Student: An arginine on one of the target's helices meets both acidic and greasy side chains of the binder. What are these two proteins?

The target sequence is MLALTHRPKKKALPVWAQSGVTHVVTLLGEKEGALSVGESVTDAGLDWIWITLAGAEPPEGDRMVEVRSGLEKVVGALAAGGRVVMHCSAGIHRTGMMGHAVLRLTGLDEVQAVATLRRLRQVTADGVGEHRLVWSDTLLDRRP

The starting binder is MSREQYIKKYVAFAYILYTIIGFSEKEAEEVAKEAIGMEKDLSKAQKKDYTAEVFRRFRALIA

Computed backbone of the complex, before any changes:
Amino acid sequence: MLALTHRPKKKALPVWAQSGVTHVVTLLGEKEGALSVGESVTDAGLDWIWITLAGAEPPEGDRMVEVRSGLEKVVGALAAGGRVVMHCSAGIHRTGMMGHAVLRLTGLDEVQAVATLRRLRQVTADGVGEHRLVWSDTLLDRRP
Amino acid sequence: MSREQYIKKYVAFAYILYTIIGFSEKEAEEVAKEAIGMEKDLSKAQKKDYTAEVFRRFRALIA
Repeated sequence: MLALTHRPKKKALPVWAQSGVTHVVTLLGEKEGALSVGESVTDAGLDWIWITLAGAEPPEGDRMVEVRSGLEKVVGALAAGGRVVMHCSAGIHRTGMMGHAVLRLTGLDEVQAVATLRRLRQVTADGVGEHRLVWSDTLLDRRP
Repeated sequence: MSREQYIKKYVAFAYILYTIIGFSEKEAEEVAKEAIGMEKDLSKAQKKDYTAEVFRRFRALIA
């Protein structure tokens, strides 16, 4: 199960754990309080995956290796039956970009990934922006 | 792409939605239909035919 959302309140994390969530993916930079979120996730008994993105623009250069590694962990968790919640601040730009990339990595093509993203969270799909969606093509071009 | 290739592609898509992404059977079917509807190379008649066969095969697969 994959879900996309805005930054959670700390009180929400124990509720997510009780509801069967297994992993939380945080797309925040350190200056946005990502480590505090991660501590709250771990305290709730959830697995924490941190893909640090300082802003809404696509990652480049050496960051691509780290981002791809994090996204592969997310796909692996989903394939193993994990229930994964992904967030940034508003759950739109970074969450839409990375959520779409996860969908492409599971084997969905461009049409399938966009249709799925809209169903997961329509406000995210509407707001993510074309240039962030097409970014995943550069990620797929480096597939083994 | 042939009719059979499209049908297999979207059965696999619905199955990924159901088993990996965690959609219900109904949600997986709705999204698969929507995605077939977005295909640029398919006529309206082809979209209708392919959707029906995708649903039939997907339901049999997860039964």

Tutor: The target is a tyrosine specific protein phosphatases domain-containing protein from Mycobacterium sp. 1245111.1, and that residue is its Arg119. Its partner is a 63-residue minibinder with three helices. Every structure and binding verdict here comes from computation, not experiment. Each mutant is compared with the best design so far, the template.

Student: The binder's Gly22, in a loop, just grazes target Met1. Does G22V weaken or strengthen the grip?

Tutor: It greatly weakens the predicted grip, so the template stays. No reliable bound arrangement emerges. Perhaps the loop needs a backbone shape that glycine adopts easily and valine does not.

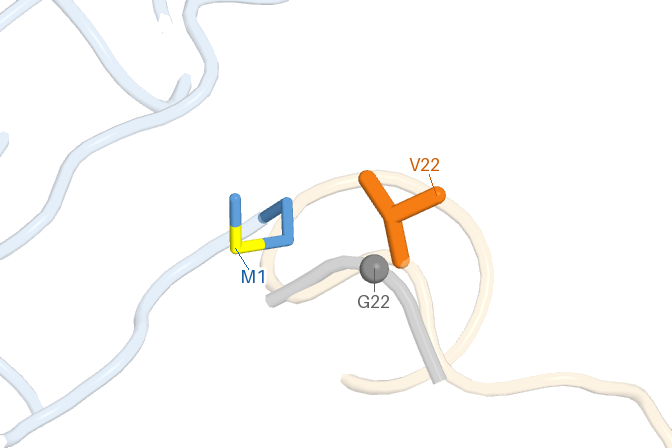
G22V beside target Met1, with the old side chain gray, the new one orange and target residues blue. The close-ups each come from a single predicted structure, whose polar contacts are dashed; the text goes by what most predictions agree on, which may be fewer bonds.

Student: Binder Ile21 rests on target Leu103 and shares a backbone hydrogen bond with Leu2. Binder Phe23 covers target Thr116, Arg119 and Leu120, while binder Glu34 brushes target Ala115. With I21V+F23M+E34I, which way would binding move?

Tutor: Sharply downward in the prediction, so the mutant is dropped. It cannot be placed with confidence. Shortening isoleucine and removing a ring may leave the nonpolar surface poorly covered, but no swap is isolated.

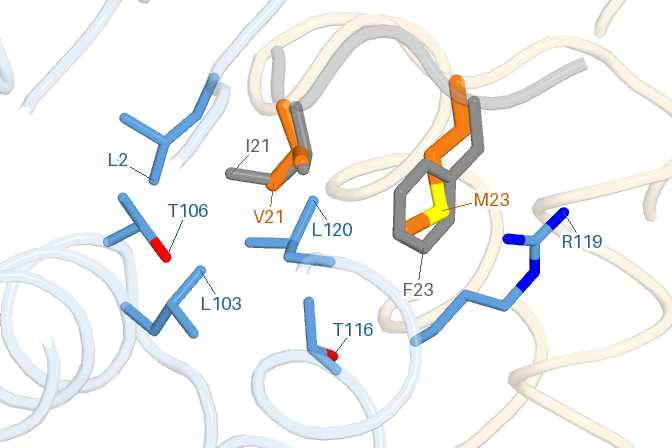
I21V+F23M near target Leu2, Leu103, Thr116, Arg119 and Leu120.

Student: Binder Tyr10, in the first helix, leans on target Gln112. Would Y10K+I21L+F23L, which also replaces those same two nonpolar residues, be preferred over the template?

Tutor: No, the template is predicted to bind far better, and the mutant has no trustworthy pose. Leucine keeps both positions greasy, so shape may matter there, though losing the tyrosine could also be responsible.

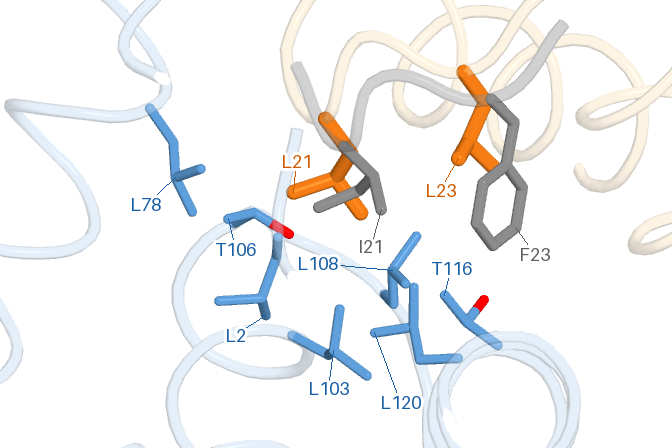
I21L+F23L among target Leu2, Leu103, Leu108, Thr116 and Leu120.

Student: Binder Ile20, in the first helix, touches target Leu78, while Arg59 in the binder's third helix has no lasting contact. Is I20K+R59K likely to make it stickier?

Tutor: Yes, it is predicted to be stickier and becomes the template. Lys20 gives up the Leu78 contact, and its backbone hydrogen-bonds to that of target Met1. Position 20 seems the likelier contributor because it is at the interface, but a backbone bond does not require lysine.

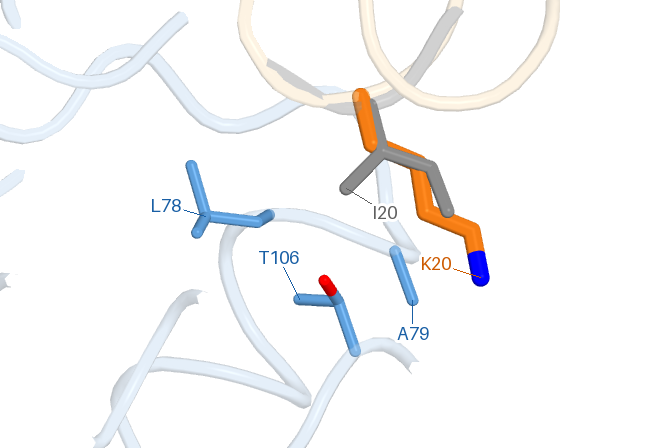
I20K beside target Leu78, Ala79 and Thr106.

Student: Neither Ala32 in the binder's second helix nor Thr51 in its third keeps contact with the target. Does A32F+T51E reduce the hold?

Tutor: No, the modelled hold becomes firmer, and both swaps are carried forward. The new residues make no steady contact either, so contacts do not explain the gain.

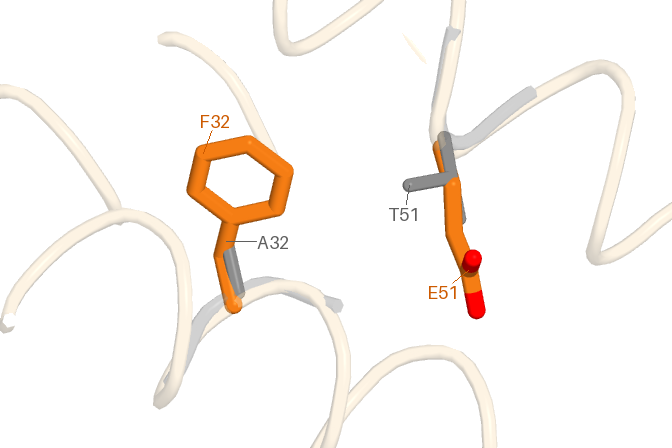
A32F+T51E, with no target residue near enough to draw.

Student: Binder Val31, in the second helix, nestles against target Ala115 and Arg119. Does V31E weaken or strengthen the grip?

Tutor: It weakens the computed grip, so valine stays. Glu31 forms a salt bridge with Arg119 but leaves Ala115. Binder Tyr10 and Met38 also lose their packing, although Ile16 and Ile21 gain some. A charge in this snug spot probably costs more than the bridge repays.

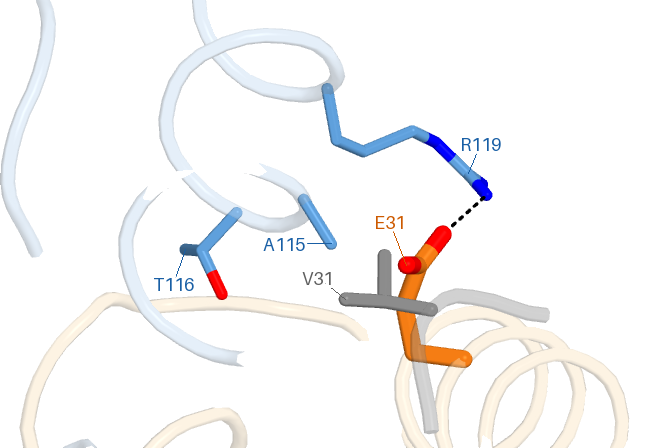
V31E against target Ala115, Thr116 and Arg119.

Student: In this template, binder Glu34 forms a salt bridge with target Arg118, and binder Tyr10 still meets target Gln112. If it acquires Y10L+E34Q, where does binding go?

Tutor: Far downward, the prediction says, and the template stands. No credible complex appears. Glutamine lacks the charge for the bridge and leucine lacks tyrosine's flat face, so either loss might be the cause.

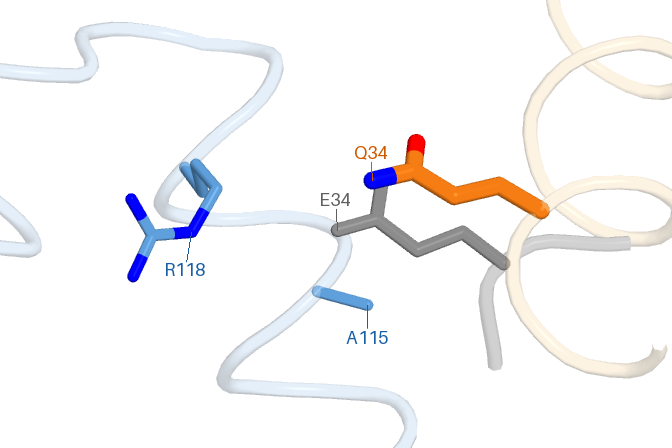
E34Q near target Ala115 and Arg118.

Student: Binder Lys33, in the second helix, has no stable partner on the target. Would K33L be preferred over the template?

Tutor: Yes, it is predicted to bind better and takes over as template. Leu33 has no stable partner either, but binder Glu27 now lies against target Arg119. Leucine favors helices and may subtly settle this one.

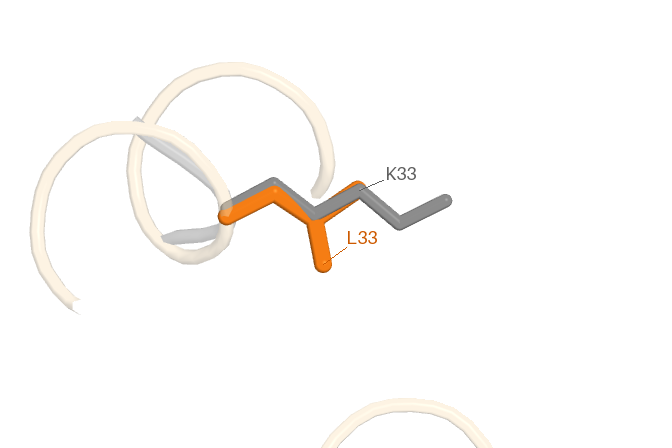
K33L, with no target residue within drawing range.

Student: Binder Ser2, in the opening loop, makes no regular target contact. Is S2T likely to make the binder stickier?

Tutor: No, predicted binding is about the same, so serine remains. Threonine makes no regular contact either, as suits a mild change outside the interface.

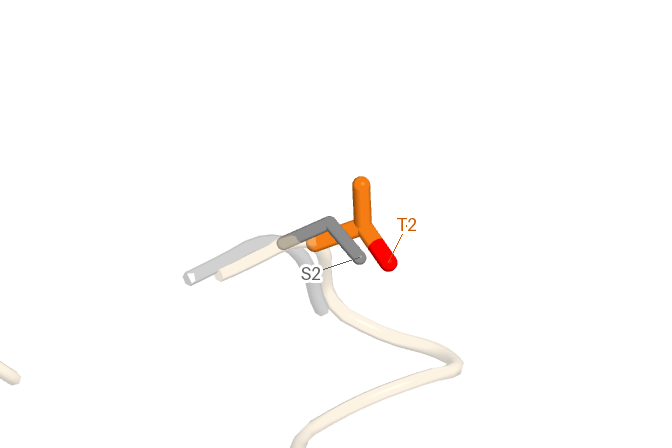
S2T, with no target residue close enough to show.

Student: Binder Ile16 now sits on target Thr106 and Leu108, binder Met38 touches target Val111, and Ser43 in a binder loop has no steady contact. Does I16F+M38K+S43T reduce the hold?

Tutor: No, the predicted hold is firmer, and this is the new template. Phe16 keeps the same partners, Lys38 still touches Val111 despite approaching the target's positive Arg118, and Thr43 stays out of contact. Elsewhere, binder Lys20 hydrogen-bonds to the backbone of target Ala79, binder Glu34 settles on target Ala115, and binder Ile21 shifts its packing from target Leu103 to Leu2. The binder may seat better overall, though no single swap can be credited.

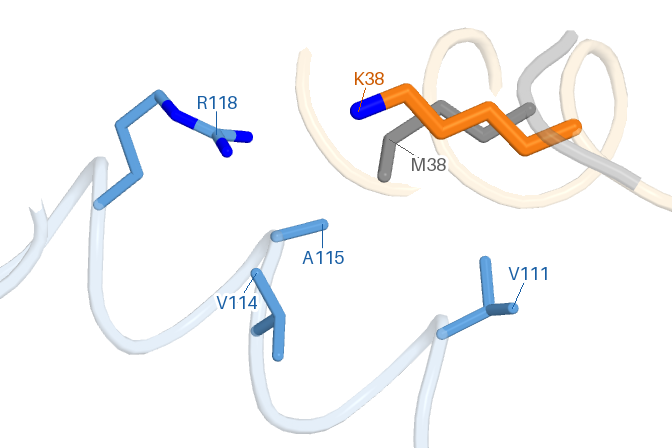
M38K near target Val111, Val114, Ala115 and Arg118.

Student: Binder Val31 and Glu34 both touch target Ala115, and they meet target Arg119 and Arg118 respectively. Does V31E+E34V weaken or strengthen the grip?

Tutor: It weakens the predicted grip severely and is discarded. No dependable pose remains. V31E is already unfavorable alone on an earlier template, and removing the Arg118 salt bridge plausibly compounds the harm.

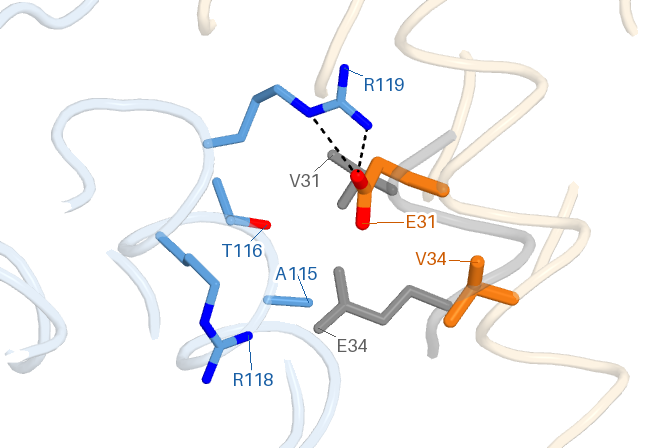
V31E+E34V facing target Ala115, Thr116, Arg118 and Arg119.

Student: Binder Tyr10 contacts target Gln112, binder Glu30 skims target Arg119, and Glu39 in a binder loop lies near the target's similarly charged Asp109. Which way would Y10F+E30V+E39R move binding?

Tutor: Probably nowhere: predicted binding stays about flat, and the template is kept. Phe10 preserves the Gln112 contact, Val30 has no steady one, and Arg39 forms a salt bridge with Asp109. However, binder Glu34 and Lys38 lose their packing on target Ala115 and Val111, which may cancel the benefit of matching charges.

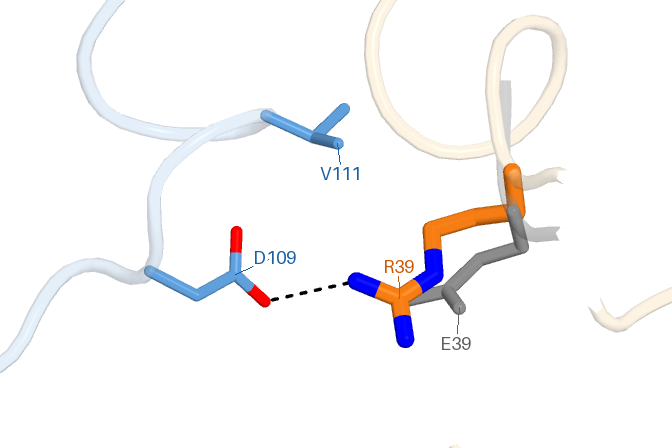
E39R beside target Asp109 and Val111.

Student: In the binder's first helix, Phe13 lies across target Leu108 and Gln112, and Leu17 meets target Thr116. Would F13H+L17F be preferred?

Tutor: No, the template is expected to bind far better. The mutant finds no convincing placement. Histidine may be too polar for Leu108, or phenylalanine too bulky beside Thr116.

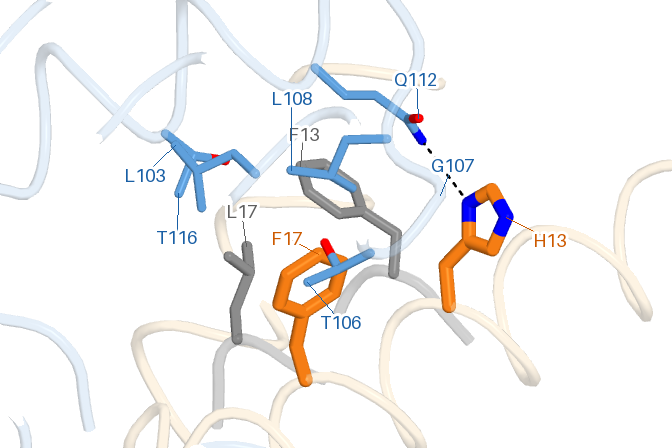
F13H+L17F near target Leu103, Leu108, Gln112 and Thr116.

Student: Binder Lys20 bonds to the backbones of target Met1 and Ala79. Binder Phe23 covers target Thr116, Arg119 and Leu120, and binder Ala35 abuts target Gln112. Is K20V+F23Q+A35M likely to be stickier?

Tutor: No, it is predicted to be much less sticky and is set aside. Its pose is too uncertain to read. Valine cannot make a side-chain hydrogen bond, glutamine removes the ring, and methionine may crowd Gln112. Any of these could contribute.

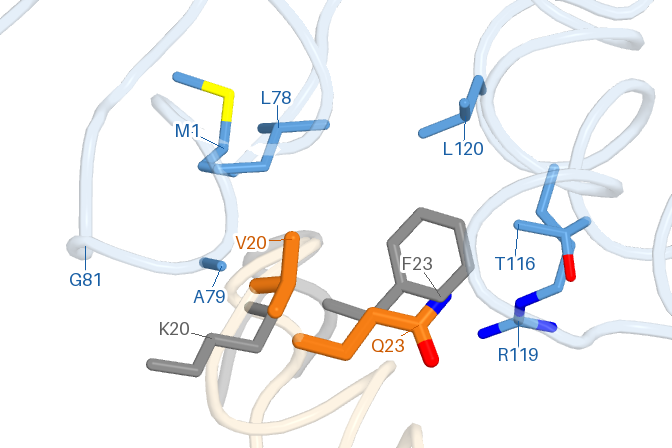
K20V+F23Q near target Met1, Ala79, Thr116, Arg119 and Leu120.

Student: K20I+E39K replaces that same lysine and the binder glutamate near target Asp109. Does it reduce the hold?

Tutor: Yes, the modelled hold is reduced, so the template stays. Ile20 regains target Leu78 and keeps the Met1 backbone bond, but loses the bond to Ala79. Lys39 touches target Val111, while binder Ala35 and Lys38 lose their packing. This fits a useful role for Lys20, although the other swap may share the blame.

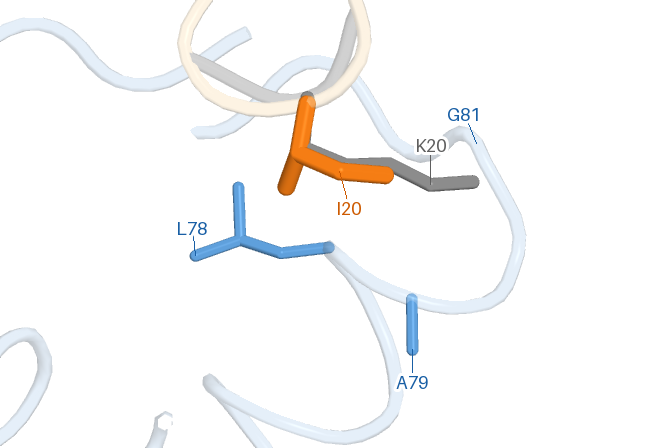
K20I beside target Leu78, Ala79 and Gly81.

Student: Binder Phe13 still rests on target Leu108 and Gln112, with binder Glu39 near target Asp109. Does F13M+E39D weaken or strengthen the grip?

Tutor: It weakens the predicted grip greatly and is not kept. Met13 touches the same partners, and Asp39 has no lasting contact. Binder Val31 gains target Thr116, but binder Glu27 loses its packing and salt bridge with target Arg119, and binder Glu34 leaves target Ala115. The ring may help position the whole binder, though its effect is not isolated.

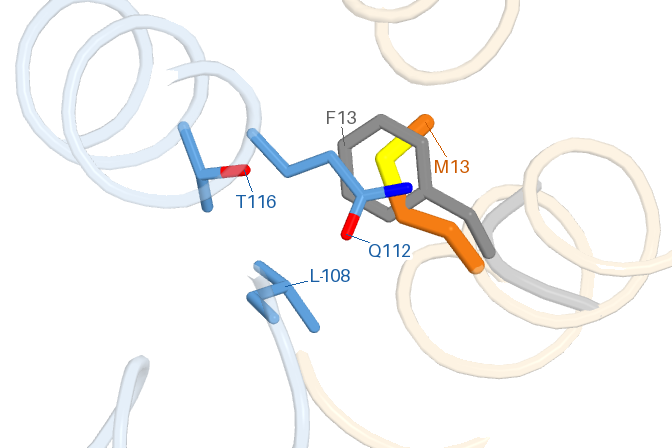
F13M against target Leu108, Gln112 and Thr116.

Student: Which design comes out best overall?

Tutor: The one carrying I16F+I20K+A32F+K33L+M38K+S43T+T51E+R59K. It is predicted to bind far better than the start, with a confidently modelled interface.

Its sequence is MSREQYIKKYVAFAYFLYTKIGFSEKEAEEVFLEAIGKEKDLTKAQKKDYEAEVFRRFKALIA

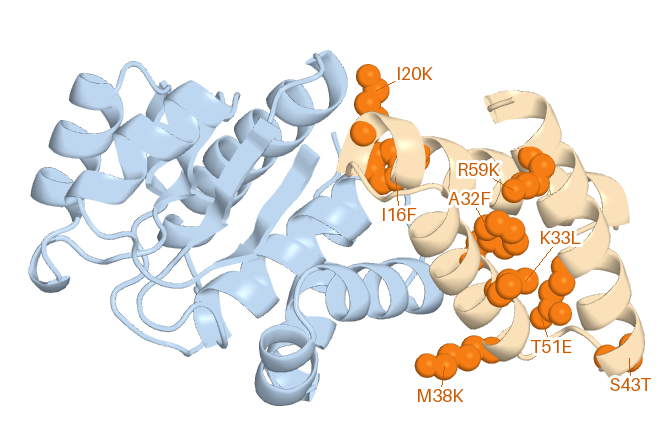
The final complex, with the target pale blue, the binder pale orange and side chains that differ from the start as orange spheres.

Student: What does this target want from a binder?

Tutor: The predictions favor a largely nonpolar face on the binder's first helix: rings at 10, 13 and 16 over target Gln112, Leu108 and Thr106, Leu17 on target Thr116, and Ile21 against target Leu2. Backbone hydrogen bonds reach target Met1 and Leu2, binder Lys20 reaches target Ala79, and binder Lys9 pairs with target Asp109. In the following loop, they favor Gly22 and the ring of Phe23.

On the binder's second helix, they favor small nonpolar Val31 and Ala35, with Glu27 and Glu34 pairing with target Arg119 and Arg118. Leu33 helps without steady target contact.

They disfavor valine at binder position 22 and glutamate at 31. Every mutant replacing binder Phe13, Ile21, Phe23 or Glu34 also fares far worse, though always alongside other swaps. Avoid trading close packing for an extra salt bridge, since neither such trade improves predicted binding here.